# A nanobody against a carboxymuconolactone decarboxylase family protein

The target is a bacterial carboxymuconolactone decarboxylase family protein.

Target sequence: MDTKMKELIAVGASVTANCVPCLKFHFAKAQEAGASEDEVREAVRVGRMVRKGAAGKWDEEAKSIIGQQMNSDSVSTGTNRDSAYFRA

Starting nanobody, numbered sequentially along the chain: QVQLQESGGGLVQAGGSLRLSCAVSGSIFSALTVGWYRQAPGKQREFVASIDDDGNTYYRDSVKGRFTISRDNAKNTVYLQMNSLKPEDTAVYYCNAVNFSLITEEDLRSYWGQGTQVTVSS

Backbone model:
């Protein structure tokens, strides 16, 4: 795998990982290695696509857990509660 | 709100030198990565050089040793010193700025100047 391809992969990975210092560095290194503007921006888009997909999976899992706990805790009988006091 | 104005282009003989300037107006110049790109007729725009907010510099291989990018934060200006110019350096040179700090919010945004012509005659 040549240096250009390695840096483009690193650009996408940096975006997925939310690492701004990583992105800044690898974006520039990819261009230095001969990546076109289109290639570098496409690597960013791929990284964002993966991040969005991962975030969606996380949100669905979290919603299922929180929903189960909320249904269990919020036996909706008109009980008054403060938002922070379910455990306190 | 970031505006970029290039200057310093012109006609020069092969072996000559030019210095391009990119004046950046708007807030946060010190947080920007600023670079130069060039586009010859019928070709894709290509990376030339960039300087990040920490002062690290990056160059296309074909210009290393001939071109030097620098920044002056007091003047909000980035310079491209172009020495030993060759006819293949003939292009419109564009200044570009990116604020990588905003990527966590939305898409990566960049700002472009209008370009300055550099013509190198043999």
């Amino acid at each position: 795998m040549d240096t250009k391809m390695k840096e483009l992969i690193a650009v996408g990975a940096s975006v997925t990982a939310n690492c701004v210092p990583c992105l800044k560095f690898h974006f520039a290194k990819a261009q230095e290695a001969g990546a076109s503007e289109d290639e570098v921006r496409e690597a960013v888009r791929v990284g964002r696509m993966v991040r969005k997909g991962a975030a969606g999976k996380w949100d669905e899992e979290a919603k299922s857990i929180i929903g189960q706990q909320m249904n269990s805790d919020s036996v909706s009988t008109g009980t008054n509660r403060d938002s922070a006091y379910f455990r306190a | 709100q970031v505006q970029l104005q290039e200057s310093g282009g012109g006609l020069v003989q092969a072996g000559g030198s030019l210095r391009l300037s990119c004046a950046v107006s708007g807030s946060i110049f010190s947080a920007l990565t600023v670079g130069w790109y060039r586009q010859a007729p019928g070709k894709q725009r290509e990376f030339v050089a960039s300087i990040d907010d920490d002062g690290n510099t990056y160059y296309r291989d074909s210009v290393k040793g001939r071109f030097t990018i620098s920044r002056d934060n007091a003047k909000n200006t980035v310079y491209l010193q172009m020495n030993s110019l060759k006819p293949e350096d003939t292009a419109v040179y564009y200044c570009n700025a990116v604020n990588f700090s905003l990527i966590t919010e939305e898409d990566l945004r960049s700002y472009w100047g209008q370009g300055t012509q550099v013509t190198v005659s043999s």

All structures and effects on binding described here are computed, and none is measured.

## CDR1 and CDR3

Q: What does D107->Q do in the binder's CDR3?

A: Predicted affinity is about the same. The aspartate's salt bridge with target R48 gives way to a glancing contact, while binder Y37 settles against target E37. The charge pair appears dispensable, and the starting design remains the parent sequence.

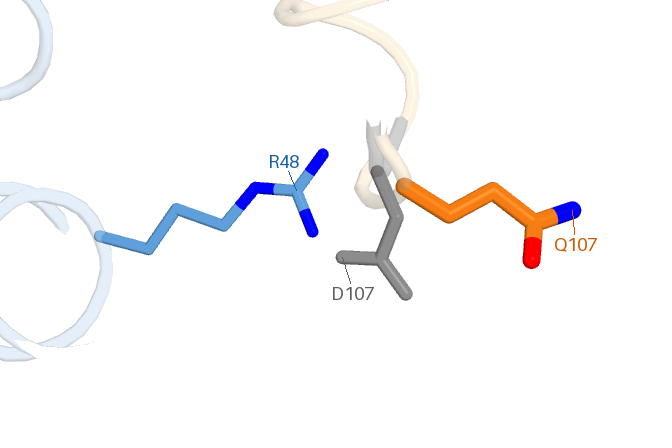
D107->Q beside target R48, with the old side chain gray, the new one orange and target residues blue. Each close-up shows one of several predicted models, with close polar atoms joined by dashes; the text goes by what most predictions agree on, which may be fewer bonds.

Q: What about T33->S in CDR1?

A: The variant is predicted to bind far worse and is dropped. Threonine only grazes target K24, yet with serine the complex cannot be modelled reliably. So light a contact does not explain this; the methyl group may help shape the loop.

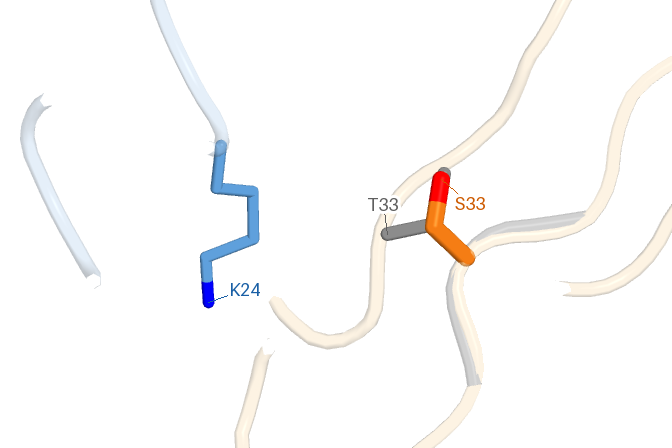
T33->S near target K24, with the variant laid onto the earlier pose.

Q: How do D52->P in CDR2 and V98->R and T104->N in CDR3 fare together?

A: Predicted affinity increases, and this becomes the parent sequence. Positions 98 and 104 had no steady contact; now R98 lies against target F27 and N104 hydrogen-bonds to target R51. P52 gives up a faint contact with target K24, and binder S110 loses its hydrogen bond to target R41. No single mutation can take the credit.

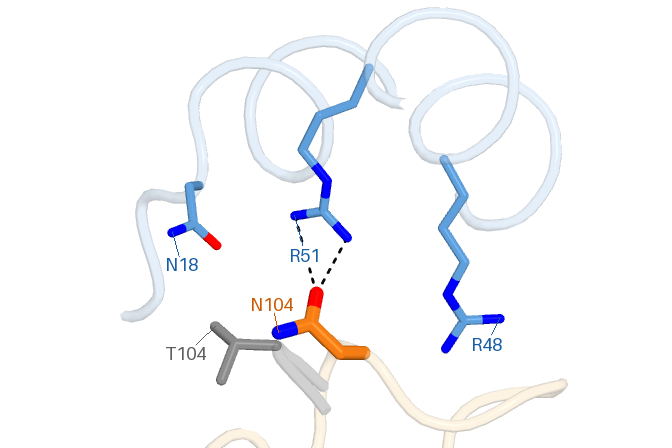
T104->N near target N18, R48 and R51, with the old binder laid onto the new pose.

Q: What if N104->Q lengthens the new amide?

A: Predicted affinity holds level, so N104 stays. The hydrogen bond to target R51 is replaced by a backbone hydrogen bond to target R48, suggesting that the link to R51 is not essential.

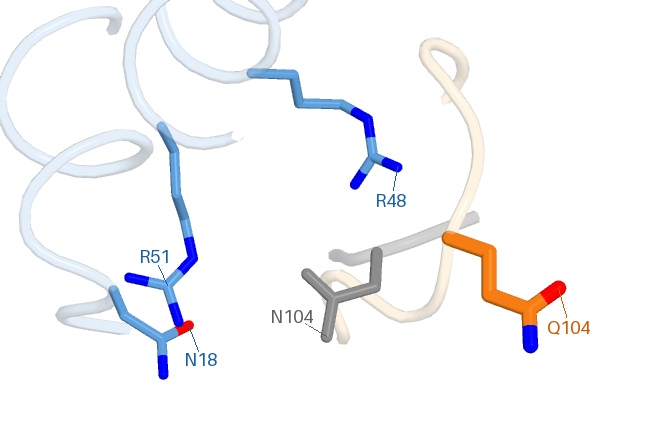
N104->Q near target N18, R48 and R51.

## CDR2 and the far end of CDR3

Q: What follows from Y58->D in CDR2?

A: This is a far poorer predicted binder, with no dependable binding pose, and it is discarded. The tyrosine rests on target F25, A28, K29 and E32. Aspartate removes that broad ring and brings negative charge toward E32, and either could account for the loss.

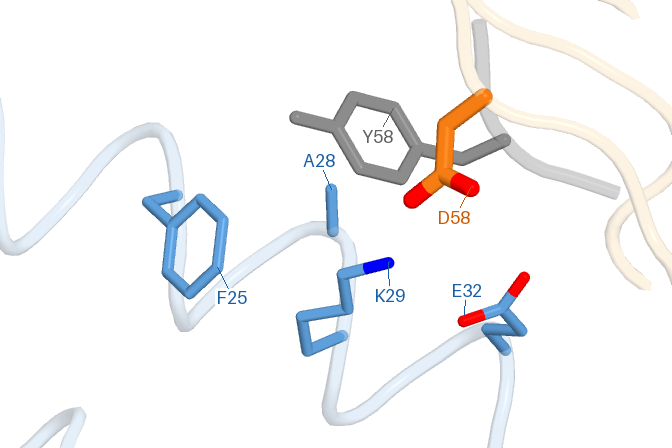
Y58->D with target F25, A28, K29 and E32.

Q: And S110->P, late in CDR3?

A: The mutation is computed to be favorable and joins the parent sequence. Serine had no steady contact by now, and proline only brushes target E37 and R41. Its neighbors gain more: D107 packs against target R45, and R109 against target R41 despite their like charges. Proline restricts the backbone and may help position this stretch.

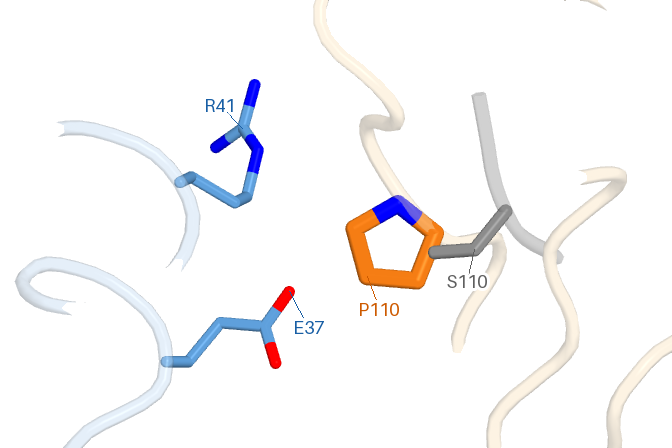
S110->P beside target E37 and R41.

Q: What happens when the binder takes Y58->F, D107->N and L108->G at once?

A: Predicted affinity is lower, and the parent sequence stands. F58 keeps the tyrosine's contacts. N107 loses the salt bridge with target R45 and a backbone hydrogen bond to target R41, while G108 loses leucine's contact with target V44. Removing that hydrophobic side chain is a plausible cause, though this round does not isolate it.

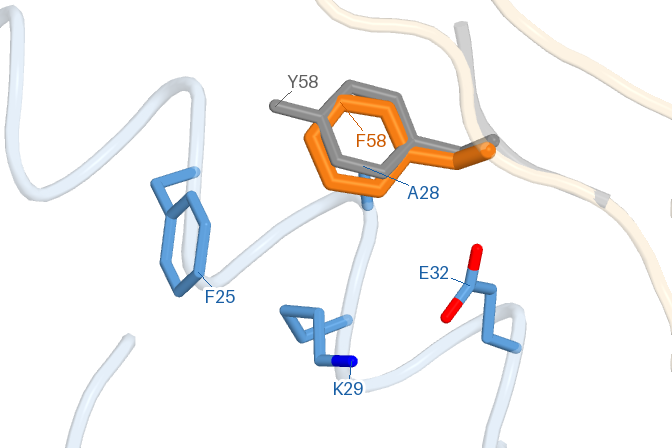
Y58->F against target F25, A28, K29 and E32.

Q: Does D54->G in CDR2 matter?

A: It is computed to be neutral and is not kept. Neither residue steadily touches the target, and binder Y58 slips off target F25 at no evident cost.

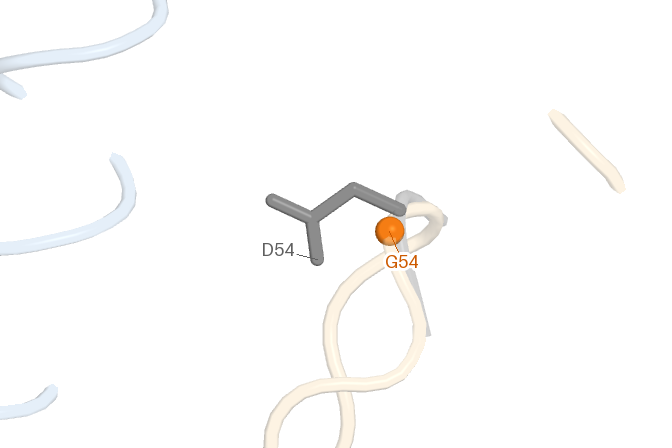
D54->G, with no target residue close enough to draw.

Q: What does D107->Q do now that the binder has P110?

A: Again, predicted affinity hardly moves, and D107 stays. Glutamine gives up both the salt bridge with target R45 and the backbone bond to target R41. A salt bridge can be worth little at a surface, where water competes for both partners.

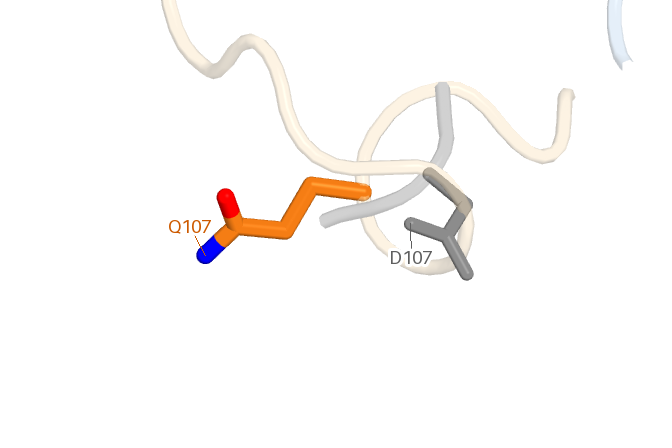
D107->Q, with the old binder laid onto the new pose and no target residue close enough to draw.

Q: How does R109->T play out next to proline in CDR3?

A: The variant is predicted to bind about as well and is set aside. Arginine packed against target R41, positive beside positive, whereas threonine hydrogen-bonds to it. Lost packing may offset the relieved repulsion.

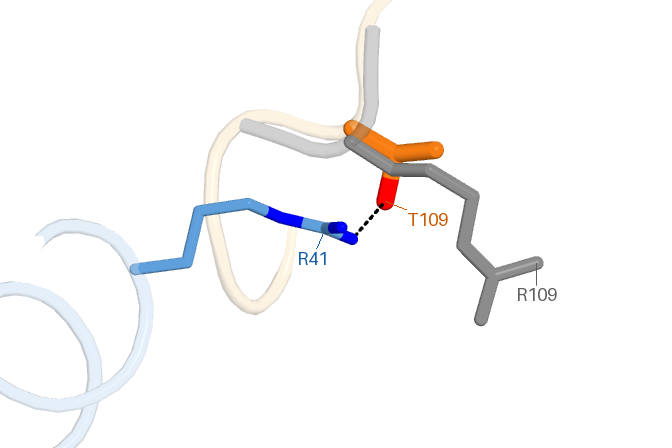
R109->T beside target R41.

Q: What comes of S50->H at the base of CDR2?

A: Predicted affinity decreases sharply, so S50 stays. Serine only skims target A28 and Q31, while histidine presses on F27 and A28 and hydrogen-bonds to Q31. Binder Y58 also leaves target F25. The added contacts do not explain the loss, but the ring may crowd a tight space or bury polar atoms poorly.

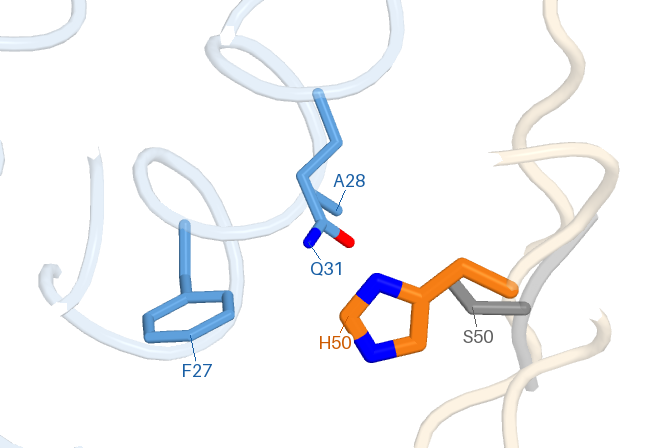
S50->H against target F27, A28 and Q31.

## Along CDR3 and its CDR2 neighbors

Q: What is the effect of P110->K in the binder?

A: It is computed to be unfavorable, and proline is retained. Lysine forms a salt bridge with target E37 but also sits near the positive target R41. Binder D107 loses its backbone bond to R41 and its packing on target R45. Repulsion and a shifted loop may outweigh the new charge pair.

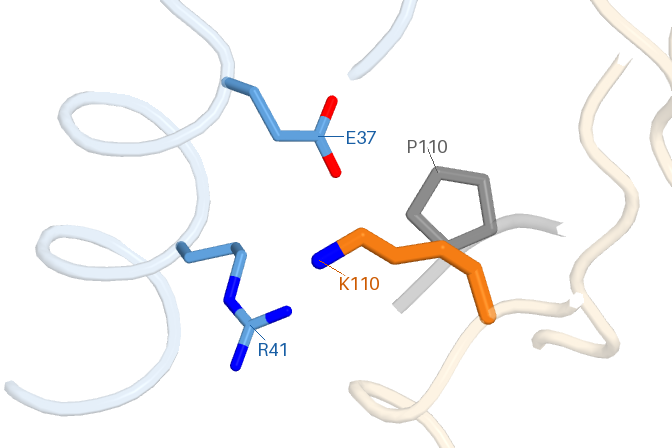
P110->K with target E37 and R41.

Q: What if N104->T restores the binder's original residue?

A: Predicted affinity is essentially unchanged, and N104 remains. In this parent sequence, either residue bonds to target R48 through the backbone. This suggests that the earlier gain from the combined mutations owes more to P52, R98 or both.

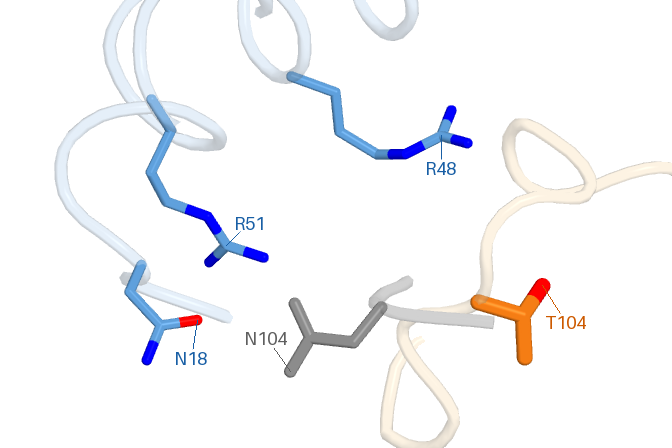
N104->T near target N18, R48 and R51.

Q: How does CDR3 respond to I103->P, E106->M and P110->G?

A: The result is a comparable predicted binder and is not adopted. The old residues made only light contacts, 103 and 106 around target R48 and 110 near target E37 and R41, and the new ones make no steady contact. Framework Y37 and R45 of the binder now pack on target E37, which may compensate. Proline at 110 is evidently not required in every setting.

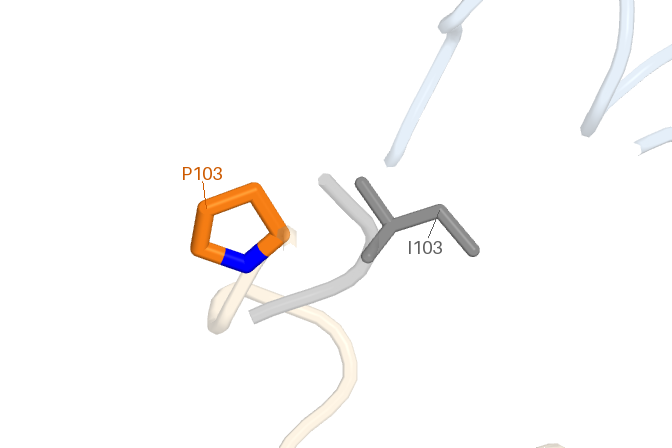
I103->P, with the old binder laid onto the new pose and no target residue close enough to draw.

Q: What about D53->F and Y59->K in CDR2, together with D107->Q?

A: The combination is predicted to bind worse and is dropped. F53 loses the salt bridge with target K24, K59 preserves the backbone hydrogen bond to target E32, and Q107 again lets go of the target. Because D107->Q alone is neutral, suspicion falls on CDR2, chiefly on the lost aspartate.

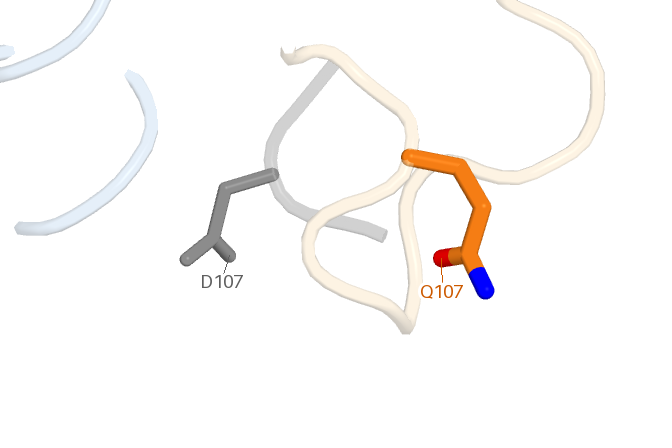
D107->Q, shown with the old binder laid onto the new pose and no target residue near enough to draw.

Q: Where do R98->I, N99->D and N104->V take CDR3?

A: Predicted affinity stays similar, and the parent sequence is kept. I98 still packs on target F27 but cannot form arginine's salt bridge with target E37, which binder R45 takes over. Position 99 stays out of contact, and V104 trades the backbone bond to target R48 for light touches. Covering F27 may matter more at 98 than charge does.

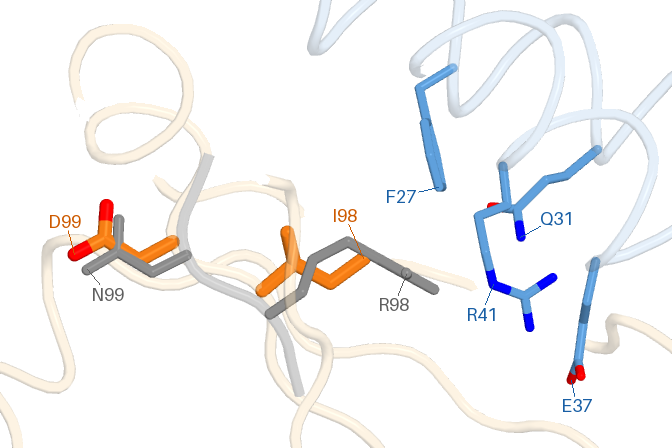
R98->I and N99->D with target F27, Q31, E37 and R41.

Q: What does L108->Y do in CDR3?

A: Predicted affinity is higher, and the mutation is carried forward. Leucine packs on target V44, and tyrosine keeps that contact while also reaching target L23. Nearby, binder E106 comes to rest on target R45. The larger ring probably covers this hydrophobic patch more fully.

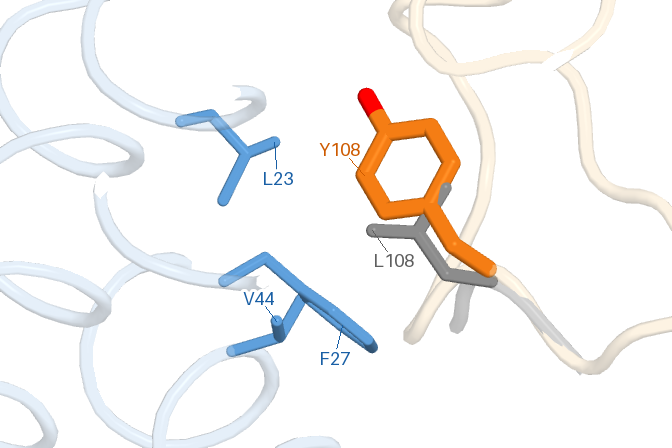
L108->Y with target L23, F27 and V44.

## The whole interface

The best design carries D52->P, V98->R, T104->N, L108->Y and S110->P. It is predicted to bind far better than the starting nanobody, with a confidently modelled interface.

Final sequence: QVQLQESGGGLVQAGGSLRLSCAVSGSIFSALTVGWYRQAPGKQREFVASIPDDGNTYYRDSVKGRFTISRDNAKNTVYLQMNSLKPEDTAVYYCNARNFSLINEEDYRPYWGQGTQVTVSS

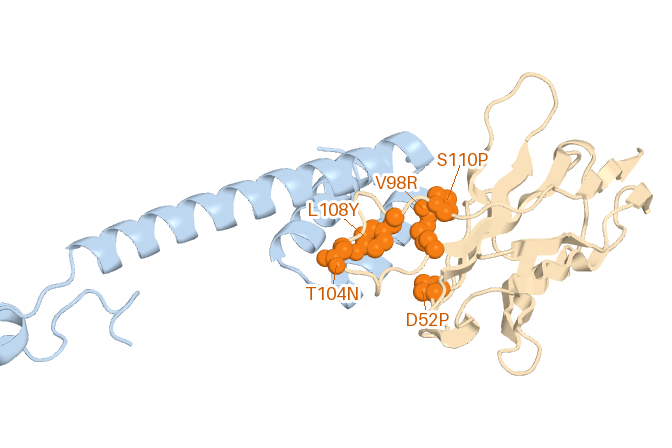
The final complex, with the target pale blue, the binder pale orange and side chains that differ from the start as orange spheres.

The predictions favor covering the target's hydrophobic L23, F27 and V44 with large side chains: binder F100, an aromatic at 108, and a residue at 98 that reaches F27. They also favor a ring at binder 58 across target F25, A28, K29 and E32, and probably an acid at 53 facing target K24. Framework Y37 and F47 complete the interface at target Q31 and E32.

Near target R41, R45, R48 and R51, the modelled interface is more forgiving. Binder positions 104, 107 and 109 accept other polar side chains, while proline at 110 does better than serine or lysine.

The predictions argue against trimming binder T33 to serine, putting aspartate at 58, enlarging S50 to histidine or placing lysine at 110. Stripping the side chain from 108 is also suspect.